Substitutions in a minibinder against shikimate kinase

The target was shikimate kinase from Bacillota.

Target sequence: MNIVLIGFMGTGKSTIGRKLAAKLGMEFYDTDQDIEEVTGMTIPQLFKKHGEIRFRSEEAAAVKRAMRKDGRVIATGGGVVLNPDNVALLKQNSFMVCLTADKDTIYERVRRKKNRPLLHGDMQKNIERLLKEREPYYQVADIYIDTSACSVEEVEQQIIEAFKAGQER

Starting binder sequence: SDFGYISDEWFKKLKKVKDEEEFFKFMRELREELVEKQGMSFSDFMDLFIILGLIFFPNIEEVKELFRKAF

The two are predicted to dock like this:
């Protein structure tokens, strides 16, 4: 069984995924990193040379490769869930976790926490707008963890407890 | 890969953006900083492009189309 992490930007998928994999003795797998390793190009290079359609095709192929083995913690790029074929593959023999954060937390994580705003609240409003657009696509996970309310260690512990409880059933 | 930090210097540059061409130049430079130097994922950068683009272009589908043209 794999653990799959989904979520919007700034929710900590890669950071939490690496730490979780280390604690569980599982392999960490990042779909964006896989695309770059397999293609020999950075994702910006791939996108510039071949465009979005090719990038989305490589992203789907990366999901397929990620799911070839069990015992992985898989961090997904933010656009992966927009394709229902990717979601169908990721749900096979997996425990899917959606990491969430509120608009203010995402804003602070994109900016230095100590910085005073140089712009009014337009960026936070735009984050909220994009979150609302993406919310329906995230309604596919087994559990939802609000990273705004928890330390990284608390998030890791909640995932571990829920994953182990699911395996005992 | 989860985060890119936008320093105050970049926000000062953003305030000076006046049109679409200047926005694309700003975002290409910001991409180099956040993705290539700081390790932000390109998927997260795509969302950041939309978030910042909506400051200047209120239609979200137009901003998504602008991304496809710029990158």
């Amino acid at each position: 069984m794999n653990i799959v992490l989904i979520g919007f930007m700034g929710t900590g998928k890669s950071t939490i995924g690496r730490k979780l994999a280390a604690k569980l003795g599982m392999e960490f797998y990042d779909t964006d990193q896989d695309i770059e390793e397999v293609t020999g190009m950075t994702i910006p290079q791939l996108f510039k040379k071949h465009g979005e359609i090719r990038f989305r095709s490589e992203e789907a192929a990366a999901v397929k490769r990620a799911m070839r083995k069990d015992g992985r913690v898989i961090a997904t790029g933010g656009g992966v869930v927009l394709n229902p074929d990717n979601v169908a593959l990721l749900k096979q023999n997996s425990f899917m976790v959606c990491l969430t954060a509120d608009k203010d937390t995402i804003y602070e994580r994109v900016r230095r926490k100590k910085n005073r705003p140089l712009l009014h609240g337009d960026m936070q409003k735009n984050i909220e707008r994009l979150l609302k657009e993406r919310e329906p696509y995230y309604q596919v996970a087994d559990i939802y963890i609000d990273t705004s309310a928890c330390s990284v260690e608390e998030v890791e512990q909640q995932i571990i407890e829920a994953f182990k409880a699911g395996q005992e059933r | 890969s989860d985060f890119g930090y936008i320093s105050d210097e970049w926000f000062k540059k953003l305030k000076k953006v006046k049109d679409e061409e200047e926005f694309f130049k700003f975002m290409r430079e910001l991409r180099e900083e956040l993705v290539e130097k700081q390790g932000m994922s390109f998927s997260d950068f795509m969302d950041l492009f939309i978030i910042l683009g909506l400051i200047f272009f209120p239609n979200i589908e137009e901003v998504k189309e602008l991304f496809r043209k710029a990158f």

All structures and binding effects described here were computed, and none were measured.

1. The first round put tyrosine in place of Asp47 and aspartate in place of Ile60 in the starting binder, the initial reference. Asp47 had formed a salt bridge with target Arg134 and rested against Met9 and Leu130, while Ile60 only grazed the target. The calculation strongly disfavored the pair and gave no reliable pose. Losing the salt bridge may have contributed, but the two effects could not be separated.

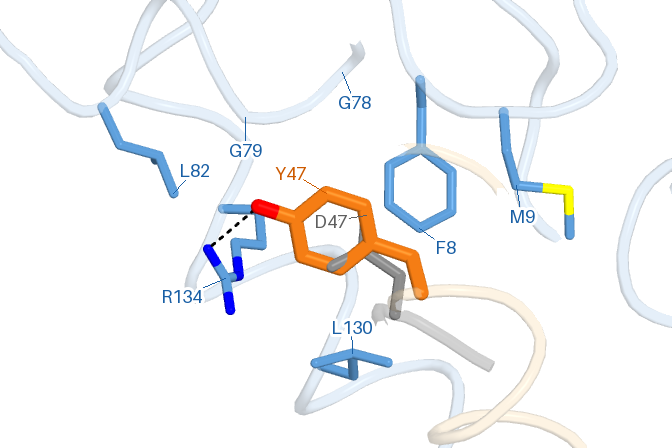
Tyrosine (orange) in place of Asp47 (gray), with target residues including Met9, Leu130 and Arg134 in blue. Each close-up shows one of several predicted models, with close polar atoms joined by dashes; the description keeps to bonds found in a majority of the models.

2. Next came tryptophan in place of Ser1, which had brushed target Ser14, and threonine in place of Phe11, which had lain against target Arg111, Leu118, Leu119 and Met123. Predicted binding was about the same, and neither was kept. Trp1 reached a patch including target Ile16, Val152 and Val155, whereas Thr11 retained only Leu118. A gain at one site may have offset a loss at the other.

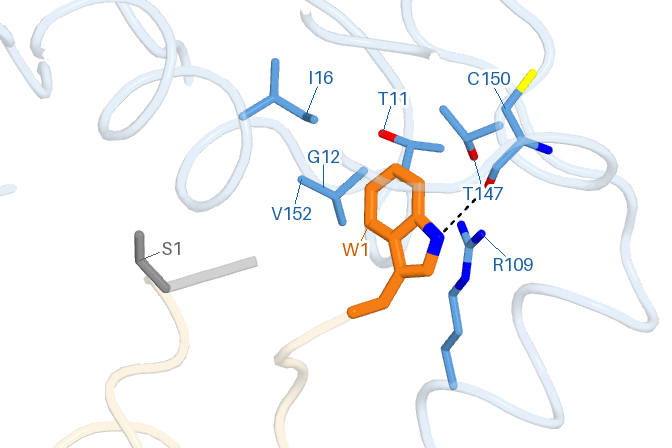
Tryptophan in place of Ser1 near target Ile16, Arg109 and Val152, with the old binder laid onto the new pose.

3. Asparagine went in place of Glu32, a residue of the binder's second helix with no lasting target contact. The substitution was predicted to be harmless but was not carried forward. Asn32 likewise made no steady contact, which probably explained why its charge mattered little.

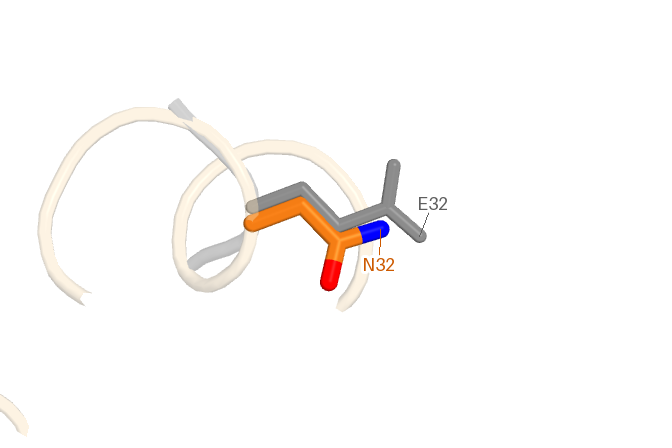
Asparagine in place of Glu32, with no target residue near enough to draw.

4. This round placed histidine in place of Tyr5 and glycine in place of Pro58. Tyr5 had leaned on target Arg109 and Arg111, and the Pro58 backbone had hydrogen-bonded to target Arg129. The variant came out behind in the prediction and was dropped. Glycine might have loosened a loop that proline had restrained, though no dependable pose was available to check this.

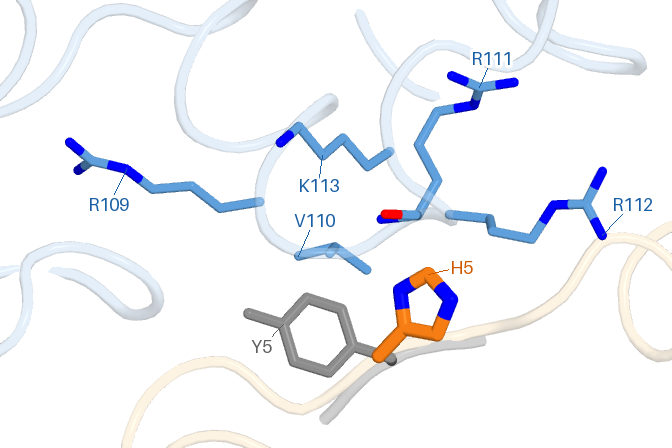
Histidine in place of Tyr5, beside target residues Arg109 to Lys113.

5. The binder received phenylalanine in place of Asp8 and aspartate in place of Leu54. Asp8 had hydrogen-bonded to target Asn115, and Leu54 had sat against target Asn126 and Arg129. This variant was predicted to bind far worse, so the reference stood. Its placement was uncertain, but either change in polarity could have been costly: phenylalanine cannot make that side-chain hydrogen bond, and aspartate is hard to bury.

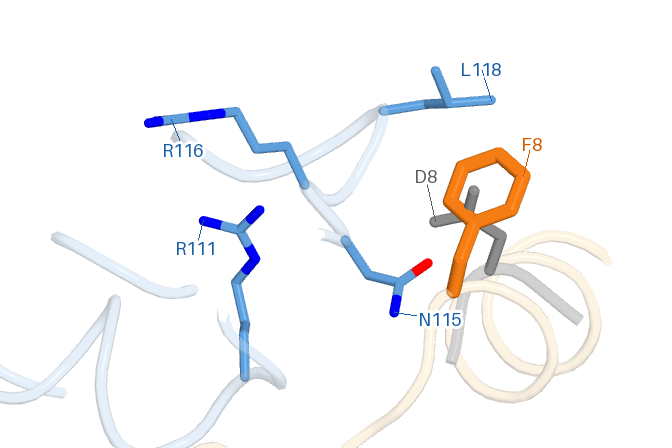
Phenylalanine in place of Asp8, with target Arg111, Asn115, Arg116 and Leu118.

6. Tyrosine in place of Leu48 was paired with histidine in place of Phe71. Leu48 had touched target Met9, while Phe71 had met target Phe47 and shared a backbone hydrogen bond with target Lys48. The calculation disfavored the pair, which was discarded without a clear pose. Both substitutions brought polar groups to hydrophobic contacts, a possible cause.

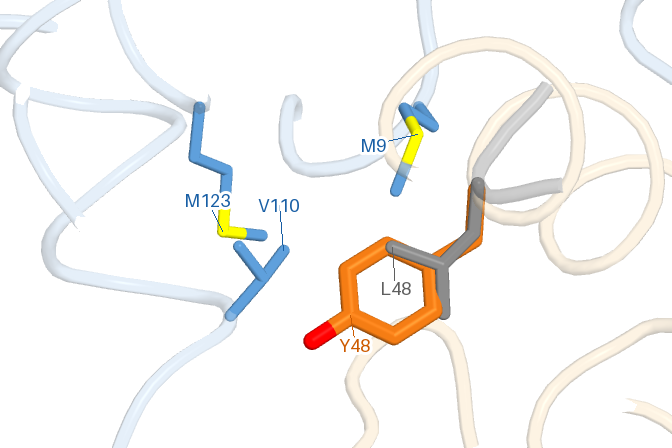
Tyrosine in place of Leu48, with target Met9, Val110 and Met123.

7. Glutamate in place of Lys15 reversed the charge of a side chain lying on target Leu119. The prediction was essentially unchanged, and so the reference stayed. Glu15 touched target Leu118 and Leu119, while binder Phe11 lost both. The position probably relied more on the carbon stem of its side chain than on the charged tip.

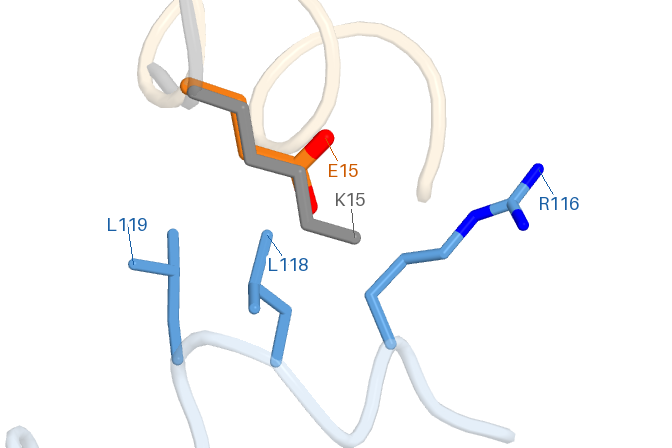
Glutamate in place of Lys15, with target Arg116, Leu118 and Leu119.

8. The eighth round combined leucine in place of Phe11 with tyrosine in place of Arg31. Phe11 had covered the target patch around Leu119 and Met123, and Arg31 had contacted target Pro44. Together they were predicted to be harmful, and the variant was set aside. With no trustworthy pose, the contacts could not show which was responsible.

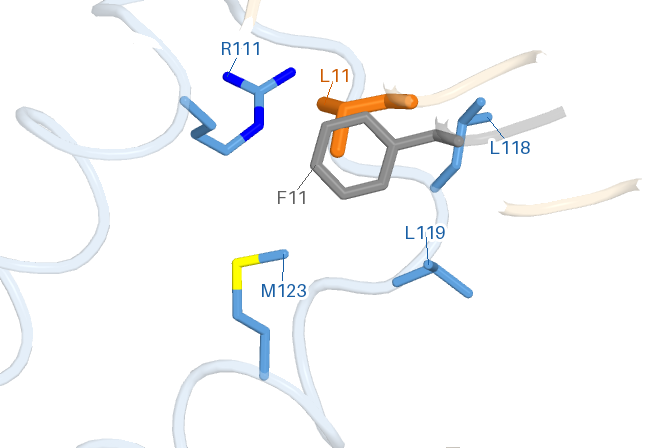
Leucine in place of Phe11, with target Arg111, Leu118, Leu119 and Met123.

9. Tyrosine in place of Arg31, beside target Pro44, returned with glutamate in place of Met46, which had rested on target Phe47. The variant came out behind in the prediction and was not retained. Its pose was unresolved. A carboxylate would be a poor partner for the face of an aromatic ring, although Tyr31, shared with the previous round, was also a suspect.

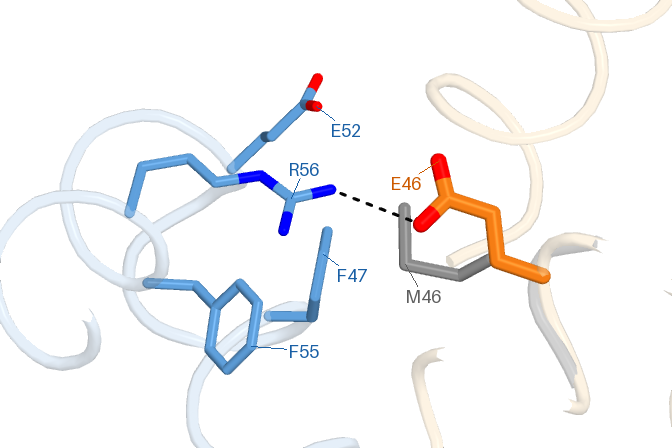
Glutamate in place of Met46, with target Phe47, Glu52, Phe55 and Arg56.

10. Histidine in place of Tyr5 was now joined by methionine in place of Arg31. Tyr5 had contacted target Arg109 and Arg111, and Arg31 target Pro44. The modelled interface improved, and this design became the reference. His5 hydrogen-bonded to the backbone of target Arg111 and touched Arg112, Met31 kept the Pro44 contact, and binder Asp8 gained a salt bridge to target Lys113. The new polar contacts plausibly helped, but neither substitution could be credited alone. In hindsight, Gly58 looked the likelier problem in round 4.

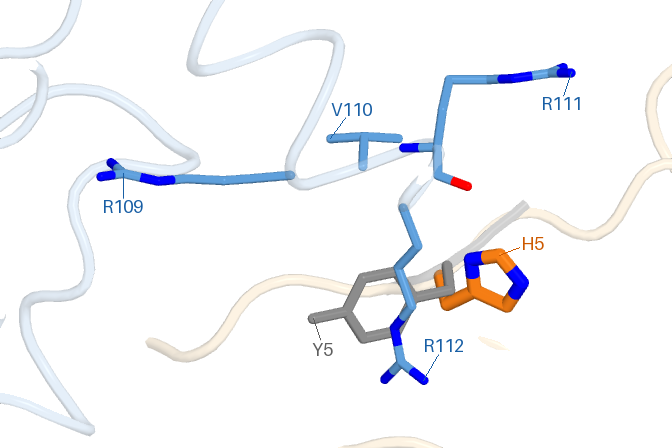
Histidine in place of Tyr5, beside target residues Arg109 to Arg112.

11. The binder's third helix took valine in place of Phe42 and serine in place of Asp44. Phe42 had nestled against target Ile43, Pro44 and Phe47, and Asp44 had touched target Met9 and formed a salt bridge with Lys13. The modelled interface deteriorated, leaving the reference in place. Val42 no longer reached Pro44, and Ser44 lost the salt bridge and only skimmed Met9. Either loss could have accounted for the result.

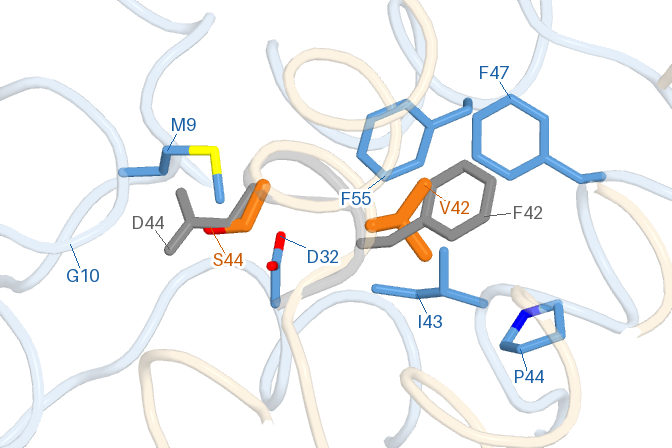
Valine in place of Phe42 and serine in place of Asp44, with target residues including Met9, Ile43, Pro44 and Phe47.

12. Phenylalanine went in place of Leu48, a neighbor of target Met9, and tyrosine in place of Ile60, which had lightly touched target Arg129, Leu130 and Glu133. The pair was predicted to be very harmful and was dropped. No credible pose emerged, but the rings may have been too bulky for these sites, consistent with the ring tried at position 48 in round 6.

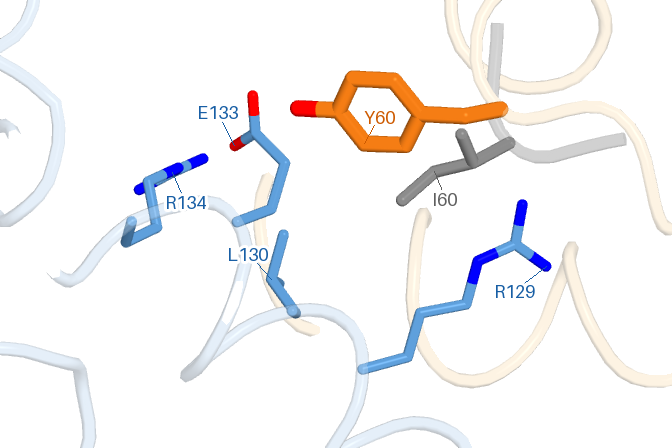
Tyrosine in place of Ile60, with target Arg129, Leu130, Glu133 and Arg134.

13. This round put proline in place of Leu14, which had lain on target Leu119, and valine in place of Pro58, which only brushed target Arg129 in this reference. The variant fell far behind in the prediction and was discarded. It could not be placed reliably. Proline lacks the backbone hydrogen that a helix needs, so Pro14 may have disrupted the binder's first helix, and losing Pro58 may have added to the cost.

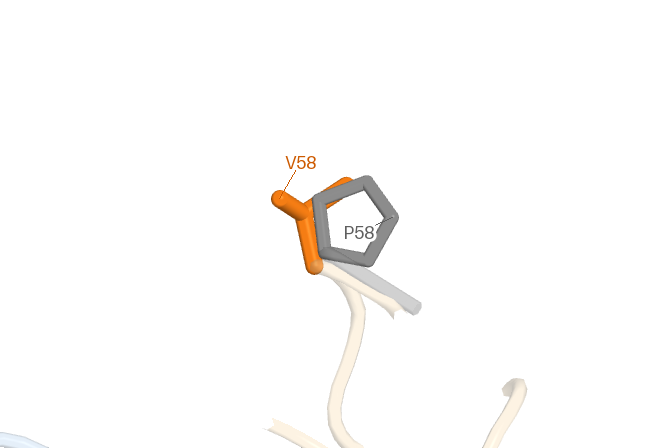
Valine in place of Pro58, with no target residue near enough to draw.

14. Leucine in place of Phe11 was tried with proline in place of Glu61. In this reference, Phe11 had touched target Arg111 and Met123, and Glu61 had sat near target Glu133. The calculation favored the pair, which formed the new reference. Leu11 kept those contacts and added target Leu118 and Leu119. Pro61 made no steady contact, but binder Ile60 settled onto target Leu130 and Glu133. Relief of repulsion between the glutamates was a plausible reason, as was the leucine's fit, though neither was tested alone.

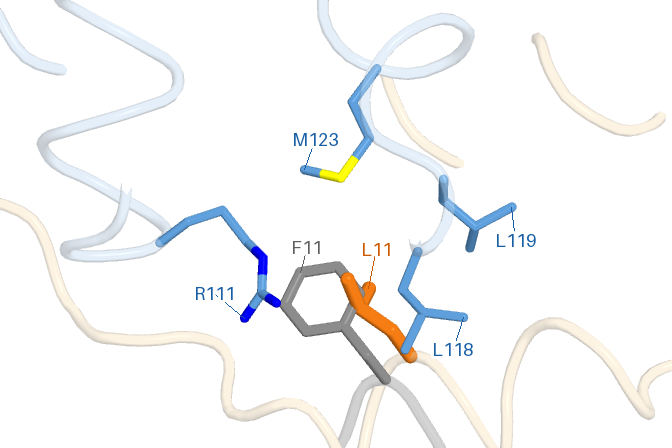
Leucine in place of Phe11, among target Arg111, Leu118, Leu119 and Met123.

15. Histidine went in place of Phe56, a third-helix residue with no persistent target contact. The variant was predicted to bind better and became the reference. His56 made no steady contact either, while binder Ile51 gained target Phe8 and binder Ile55 lost target Asp122. The effect may have been indirect, and the contacts did not clearly explain it.

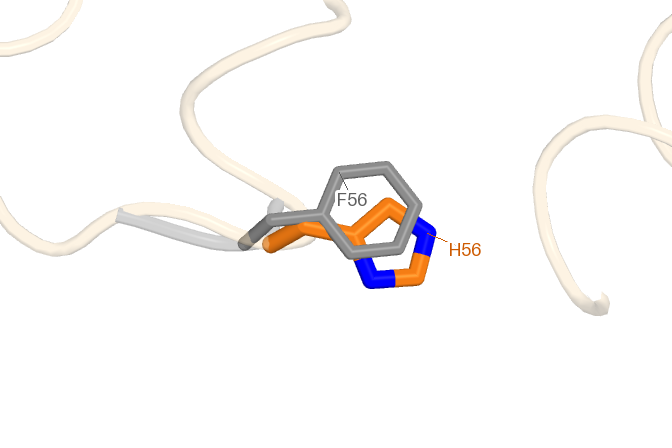
Histidine in place of Phe56, with no target residue near enough to draw.

16. Tryptophan in place of Ser7 came with histidine in place of Arg68. Ser7 had grazed target Arg111, and Arg68 had formed a salt bridge with target Glu52. The calculation strongly disfavored the variant, and the reference stood. The pose was uncertain, but a shorter, mostly neutral histidine would probably have lost the salt bridge, and tryptophan may have crowded the loop.

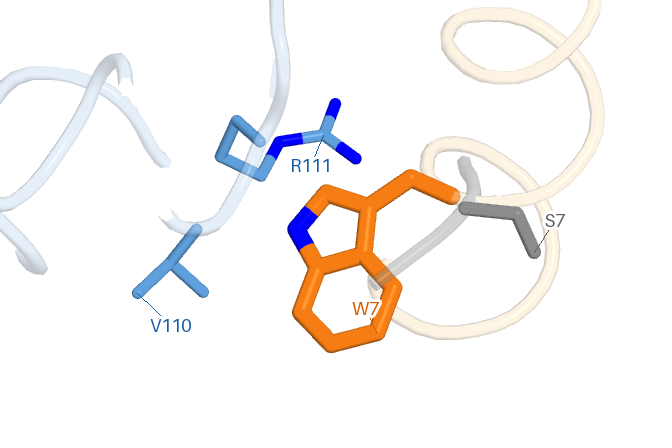
Tryptophan in place of Ser7 near target Val110 and Arg111, with the variant laid onto the earlier design's pose.

The best design was that of round 15, which carried His5, Leu11, Met31, His56 and Pro61. It was predicted to bind far better than the starting binder, with a well-defined modelled interface.

Final binder sequence: SDFGHISDEWLKKLKKVKDEEEFFKFMRELMEELVEKQGMSFSDFMDLFIILGLIHFPNIPEVKELFRKAF

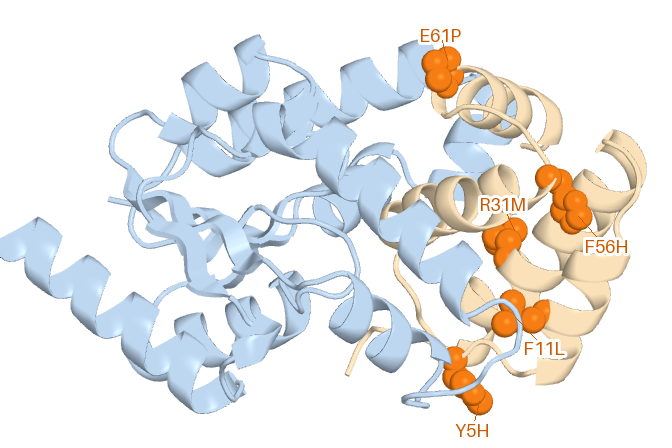
The final complex, with the target in pale blue, the binder in pale orange and the side chains that differ from the start as orange spheres.

The predictions favored a binder whose third helix laid hydrophobic side chains across the target: Phe42 on target Ile43, Pro44 and Phe47, Leu48 on target Met9, and Ile50, Ile51 and Leu54 along the target helix from Asn126 to Leu130. Complementary charges accompanied this core, with binder Asp8 meeting target Arg111 and Lys113, and binder Asp47, Lys64 and Arg68 meeting target Arg134, Glu133 and Glu52, respectively.

The favored binder also had a hydrogen-bonding histidine at position 5, leucine at 11 for the target patch around Leu119, methionine at 31, and an uncharged residue at 61 near target Glu133. These arrived in pairs, and only His56 was predicted to help on its own.

The predictions disfavored variants that removed salt-bridging residues, shrank binder Phe42, put rings at binder positions 31 or 48, added acids at 46, 54 or 60, replaced Pro58, or placed proline within the first helix. Each of those changes came with a second substitution, so each remained a caution rather than an isolated cause.